Target, a DUF3227 domain-containing protein from Archaea: MNSANFDDLVSQSVTEAMSEILGTNTWKAINFFFDTKTAARKPEAFATLLDKMFGLTSKVLQRKIGEILLGKVGSVQQSSNNLDFRQSLQLAKARFPMPSLSGQLKS

Starting binder, a nanobody (VHH): QVQLQESGGGLVQAGGSLRLSCTTSGFPFDDLHLSWFRQAPGEEREFVGAIVVFQGKADYADSVKGRFTISRDNAKNTFYLQMNSLKTEDTAVYYCAAGLNILDIFTGNPDYWGQGTQVTVSS

In silico complex, binder last:
């Protein structure tokens, strides 16, 4: 499974989005409550965590995370605007350069 | 509307222990972010510690780490501040507070506040 690099990319995207939207000092104060390393593996649970942590502002954060993530995989397209975290993750995973073990080795 | 009710304050000798309770109502307990603040006379309110009830994780101000512990009892919709090794500088009115956005807990601007309970630590 090659998810370690993709998991790190997602974790980095979360950190960058949180730092940009909330500010670096604010993110440092609250990051203890987040496990960003699992965001890629359990995206529904992570989106739920964001909803429980931030209430109404969760959607702004999810969109920003998705935008940063899609930029990192080189896929910023007009049709990808306003995606939530789960949708962005699905698209980013399909574009990530290493194949998933879930189906094929040469896809 | 979240409502908060504190109890457990009082007079205690330095080196002693005291446990404060904060009972919540009016919102699902697991969705709350709960915190303790304190305010000594003539000073601004100071963050003491917080718990994200959903996770059961707590974090603390440096001045109380290792001496104070936050815990929860989901069945009673209650969270606690266990204060050990109390010092005279711990004397303050202690407030429980709640927010639905974790940012409110750490900024000193929570949406909901208890009435406060006095803790006095004598030498």
């Amino acid at each position: 499974m090659n998810s370690a690099n993709f998991d790190d990319l997602v974790s980095q995207s979360v950190t960058e989005a949180m730092s940009e939207i909330l500010g670096t000092n604010t993110w440092k104060a609250i990051n203890f409550f987040f496990d960003t390393k699992t965001a890629a593996r359990k995206p529904e649970a992570f989106a739920t965590l964001l909803d429980k942590m931030f209430g109404l502002t969760s959607k702004v954060l999810q969109r920003k995370i998705g935008e940063i993530l899609l930029g990192k995989v080189g896929s910023v397209q007009q049709s990808s605007n306003n995606l939530d975290f789960r949708q962005s993750l699905q698209l980013a995973k399909a574009r990530f350069p290493m194949p998933s073990l879930s189906g094929q080795l040469k896809s | 509307q979240v409502q908060l009710q504190e109890s457990g304050g009082g007079l205690v000798q330095a080196g002693g222990s005291l446990r404060l309770s904060c009972t919540t109502s009016g919102f699902p307990f697991d969705d709350l972010h709960l915190s303790w603040f304190r305010q000594a006379p003539g000073e601004e309110r100071e963050f003491v510690g917080a718990i994200v009830v959903f996770q059961g994780k707590a974090d603390y101000a440096d001045s109380v780490k290792g001496r104070f512990t936050i815990s929860r009892d989901n069945a009673k919709n209650t969270f606690y501040l266990q204060m050990n090794s109390l010092k005279t500088e711990d004397t303050a009115v202690y407030y429980c507070a709640a927010g639905l956005n974790i940012l409110d807990i750490f900024t000193g601007n929570p949406d909901y506040w208890g009435q406060g309970t006095q803790v006095t630590v004598s030498s």

The site is a helical, largely hydrophobic surface that includes target L22, I30, F32, F33, L49, K52, M53 and F54. All three CDR loops reach it. Numbering is sequential along each chain, and residues are the binder's unless marked as the target's. Every structure and binding effect described here is computed, not measured. Each step modifies the parent, the best design so far.

## Step 1

Q: What does K57R in CDR2 do?

A: It is computed to be unfavorable, so the parent stays. Both side chains lie against target F32 and F33. Arginine adds a hydrogen bond to the target F32 backbone, and binder F54 gains contact with target M53. These gains leave the decline unexplained.

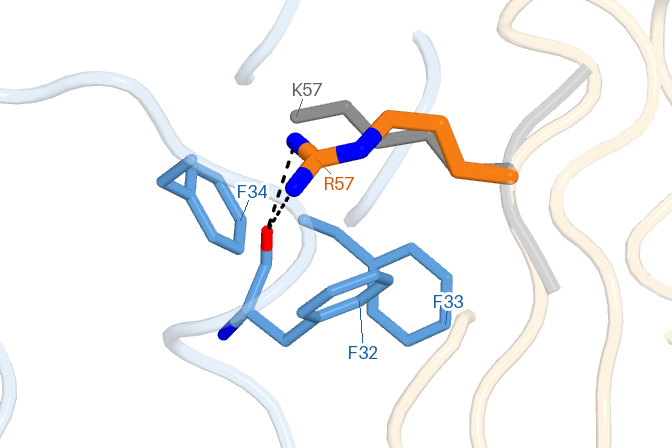
K57R near target F32, F33 and F34, with the old side chain gray, the new one orange and target residues blue. These views use one predicted model apiece and draw its polar contacts as dashes; only those that persist from model to model count as bonds in the text.

## Step 2

Q: How does H33F/V53G, in CDR1 and CDR2, fare?

A: Predicted binding is about the same, and the parent stays. Phenylalanine keeps histidine's contact with target M53 but cannot form its hydrogen bonds to the target K52 and M53 backbone. The D31 salt bridge to target K52 and the N101 hydrogen bond to target F54 also disappear, while binder F54 reaches target M53. Position 53 has no steady contact either way, so gains and losses may cancel.

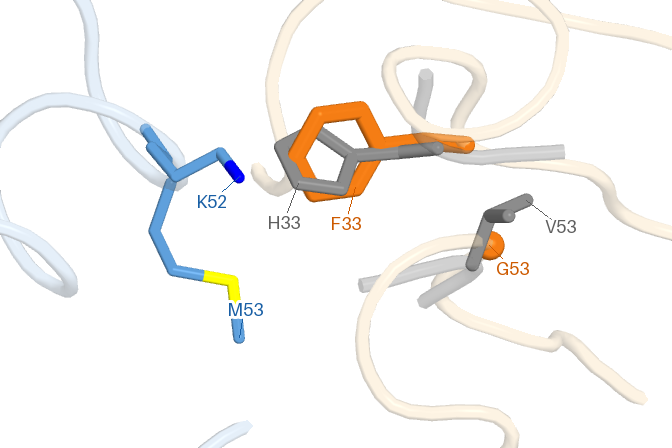
H33F/V53G with target K52 and M53.

## Step 3

Q: What follows from L103V in CDR3?

A: The variant is predicted to bind better and becomes the parent. Valine retains leucine's contacts with target L22 and F54 and adds target T26, while N101 gains a hydrogen bond to target T57. The shorter side chain may let the loop settle closer.

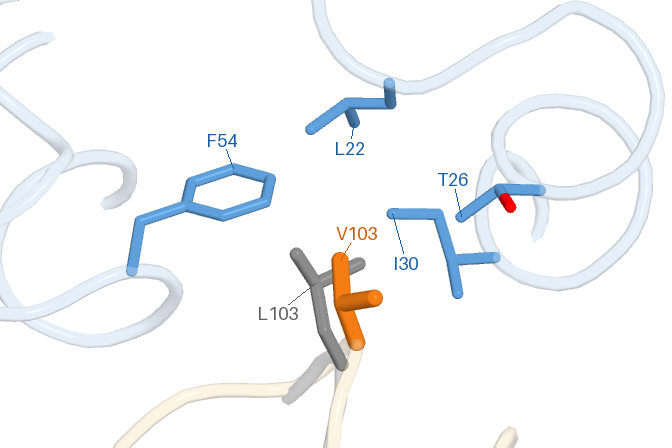
L103V with target L22, T26, I30 and F54.

## Step 4

Q: What is the effect of I102G in CDR3?

A: It is computed to be strongly unfavorable and is dropped. Isoleucine nestles among target I30, F33, M53 and F54, with a backbone hydrogen bond to target M53. With glycine, the complex cannot be modelled confidently, probably because a central hydrophobic anchor is gone.

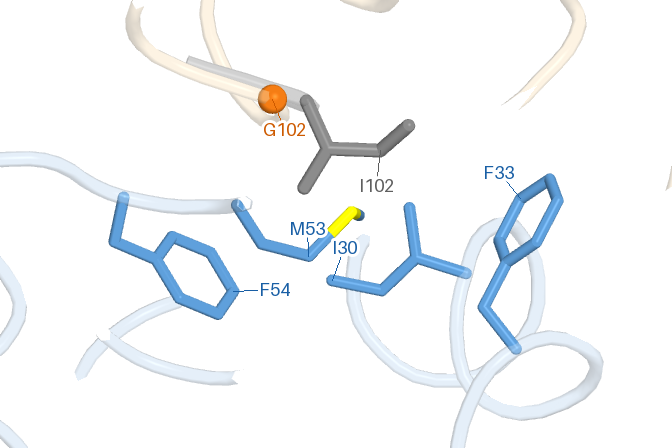
I102G with target I30, F33, M53 and F54.

## Step 5

Q: How does H33F/V103L compare with the parent?

A: The pair is computed to be favorable and carries forward. Position 33 again keeps target M53 but loses its hydrogen bonds, and L103 gives up target T26. D31 and N101 lose their polar links, while Q55 gains contact with target M53.

With leucine restored, this design differs from the start only by H33F, which therefore earns the credit. A nonpolar ring may suit the methionine better than histidine does. By inference, V53G offsets that benefit in step 2.

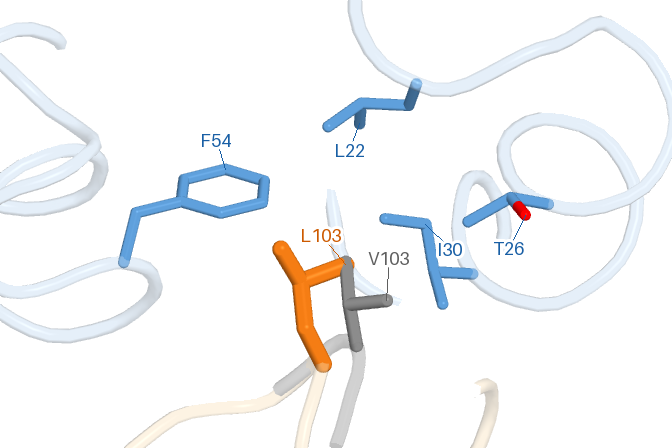
V103L with target L22, T26, I30 and F54.

## Step 6

Q: What happens with F54W/F106Y, in CDR2 and CDR3?

A: This design is predicted to bind worse and is set aside. Position 54 still touches target L49, K52 and M53, and position 106 still touches target I30 and F33. Tryptophan may be too bulky, but the contacts offer no explanation and neither substitution is isolated.

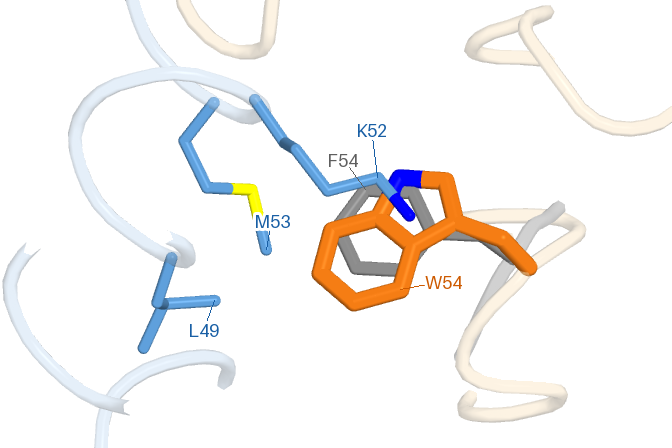
F54W with target L49, K52 and M53.

## Step 7

Q: What does F33V in CDR1 do?

A: The variant is predicted to bind much worse, so F33 stays. Valine makes no steady contact, and binder F54 and Q55 also lose touch with target M53. The D31 salt bridge returns and Q55 reaches target L49, without compensating. Valine seems too short to complete the cluster around the methionine.

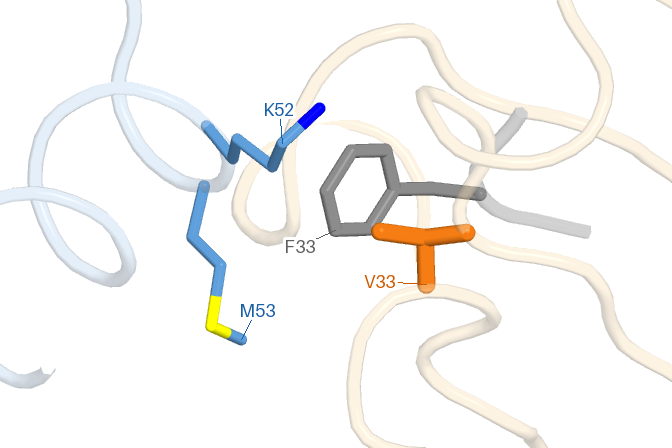
F33V with target K52 and M53.

## Step 8

Q: How does L103Y/F106I in CDR3 fare?

A: It is computed to be unfavorable and is not kept. Y103 holds target L22 but trades target F54 for T26. I106 holds target I30 but loses target F33, and Q55 leaves target M53. Reduced packing against two target aromatic rings is a plausible cause, though either substitution could be responsible.

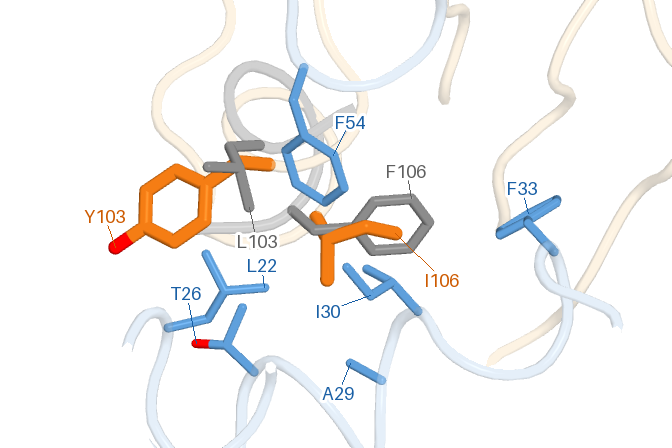
L103Y/F106I with target L22, T26, I30, F33 and F54.

## Step 9

Q: What comes of F54Y/F106W?

A: The result is predicted to bind worse, leaving the parent in place. Y54 keeps target L49 and K52 but loses target M53. W106 retains target I30 and F33, and I102 adds target F34. The lost methionine contact may matter, but its effect cannot be separated from that of the larger ring at 106.

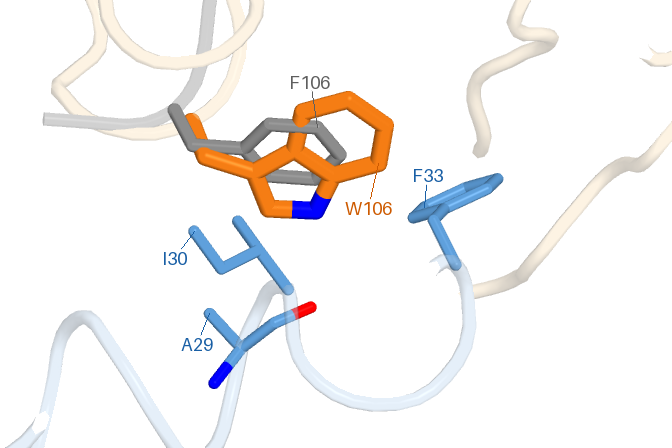
F106W with target A29, I30 and F33.

## Step 10

Q: What is the effect of D30E in CDR1?

A: It is computed to be roughly neutral and is not adopted. Neither acidic side chain contacts the target steadily, so an extra methylene presumably matters little.

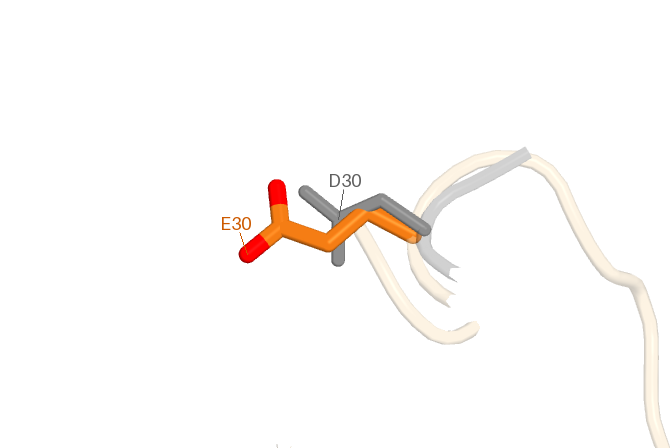
D30E, with no target residue close enough to draw.

## Step 11

Q: How does D104R/F106Y in CDR3 compare?

A: This variant is predicted to bind better and becomes the parent. Y106 preserves the aromatic packing against target I30 and F33 and adds target A29. Position 104 has no steady contact before or after, though reversing its charge could alter loop shape or electrostatics. Neither substitution can claim the gain alone, and F106Y also belongs to the unfavorable pair in step 6.

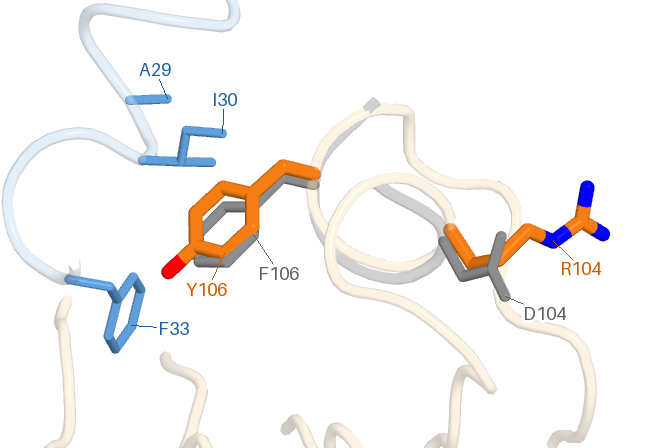
D104R/F106Y with target A29, I30 and F33.

## Step 12

Q: What happens with F33R in CDR1?

A: The substitution is computed to be highly unfavorable and is discarded. Where phenylalanine rests against target M53, arginine only grazes target K52 and M53. A flexible, positively charged side chain is probably a poor match for a methionine beside a lysine.

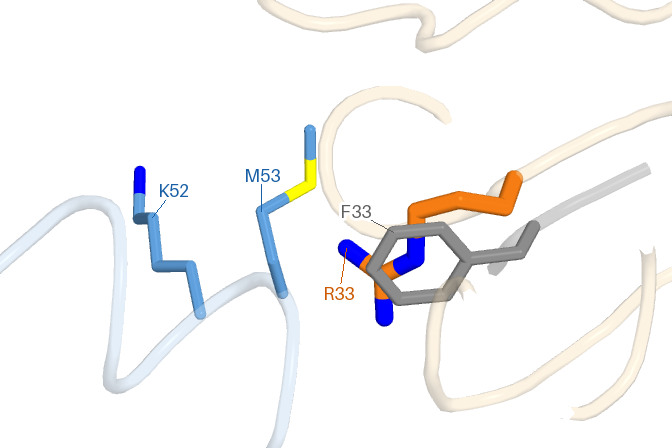
F33R with target K52 and M53.

## Step 13

Q: What does V52I/I102L, in CDR2 and CDR3, do?

A: The design is predicted to bind worse, so the parent stands. I52 keeps target F33 and M53, L102 keeps all of isoleucine's contacts and adds target F34, and Q55 regains target M53. Contacts alone do not explain the result; side-chain size or branching may matter.

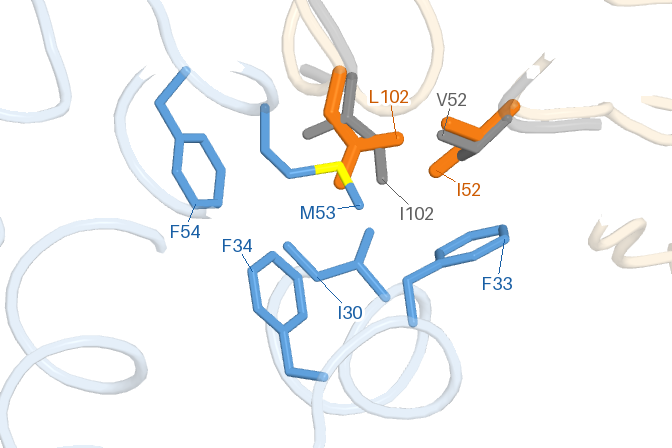
V52I/I102L with target I30, F33, F34, M53 and F54.

## Step 14

Q: How does V52K/Y106M fare?

A: It is computed to be strongly unfavorable and is dropped. In the parent, V52 touches target F33 and M53, and Y106 covers target A29, I30 and F33. The variant yields no reliable binding arrangement. Burying a charge, removing the ring, or both could be the cause.

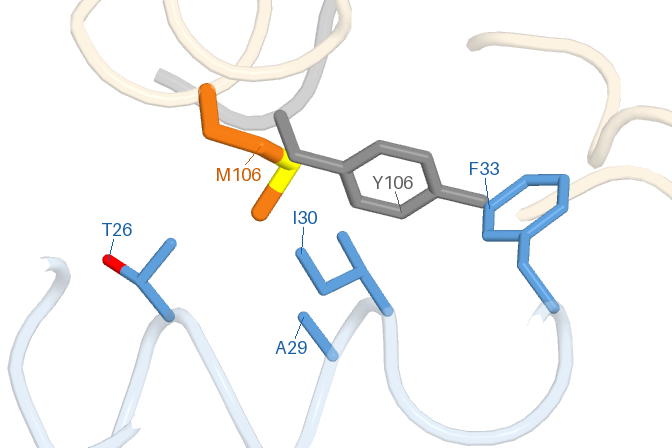
Y106M with target T26, A29, I30 and F33.

## Step 15

Q: What does D30E do in the current parent?

A: Predicted binding is essentially unchanged, and D30 stays. As in step 10, the charge is conserved and neither residue has a lasting target contact.

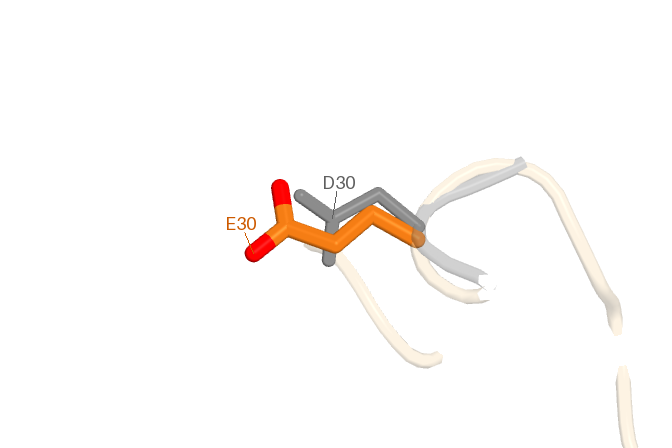
D30E, with no target residue near enough to show.

## Step 16

Q: What follows from V52L/N101H, in CDR2 and CDR3?

A: The pair is predicted to bind far worse and is not kept. L52 still meets target F33 and M53, and H101 still meets target F54. The larger side chains may crowd the interface, but the unchanged contacts do not reveal the cause.

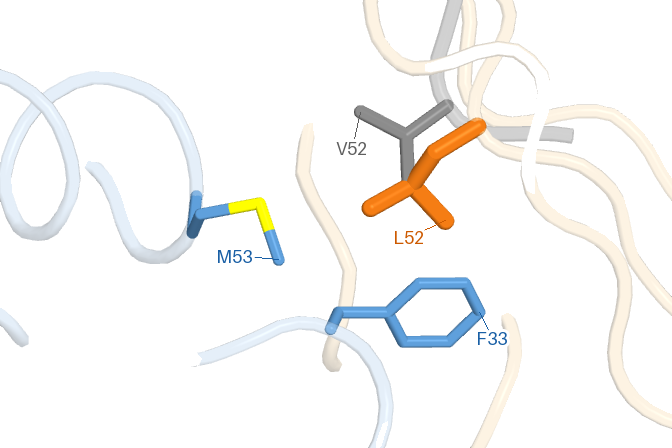
V52L with target F33 and M53.

## The resulting design

The best design carries H33F/D104R/F106Y and is predicted to bind far better than the start, with a confidently modelled interface.

Its sequence: QVQLQESGGGLVQAGGSLRLSCTTSGFPFDDLFLSWFRQAPGEEREFVGAIVVFQGKADYADSVKGRFTISRDNAKNTFYLQMNSLKTEDTAVYYCAAGLNILRIYTGNPDYWGQGTQVTVSS

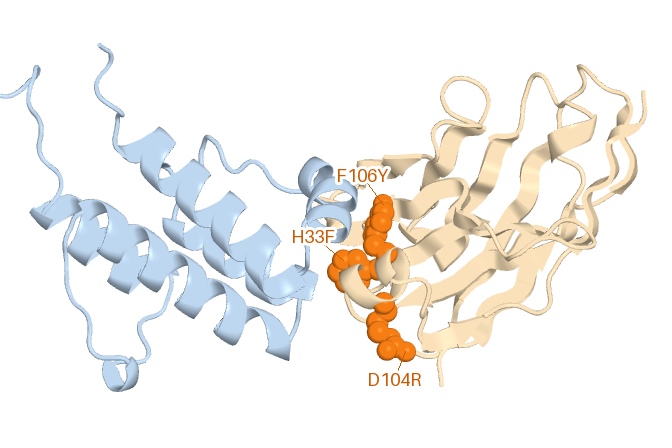
The final complex, with the target pale blue, the binder pale orange and the side chains changed by H33F/D104R/F106Y as orange spheres.

The predictions favor close hydrophobic packing around target I30, F33, M53 and F54. Binder I102 sits at the center, flanked by a compact V52 and by phenylalanines at 33 and 54 that meet target M53. They also favor an aliphatic residue at 103 and a phenylalanine or tyrosine ring at 106, with tyrosine accompanying R104 in the best design. Q55 and K57 add hydrogen bonds to the target backbone, whereas the D31 salt bridge appears dispensable.

The clearest things to avoid are glycine at 102 and valine or arginine at 33, followed by arginine at 57. Paired substitutions argue more tentatively against enlarging 52 or 54, placing a charge at 52, or removing the ring at 106. On this target, the predictions appear to reward side-chain fit more than added contacts.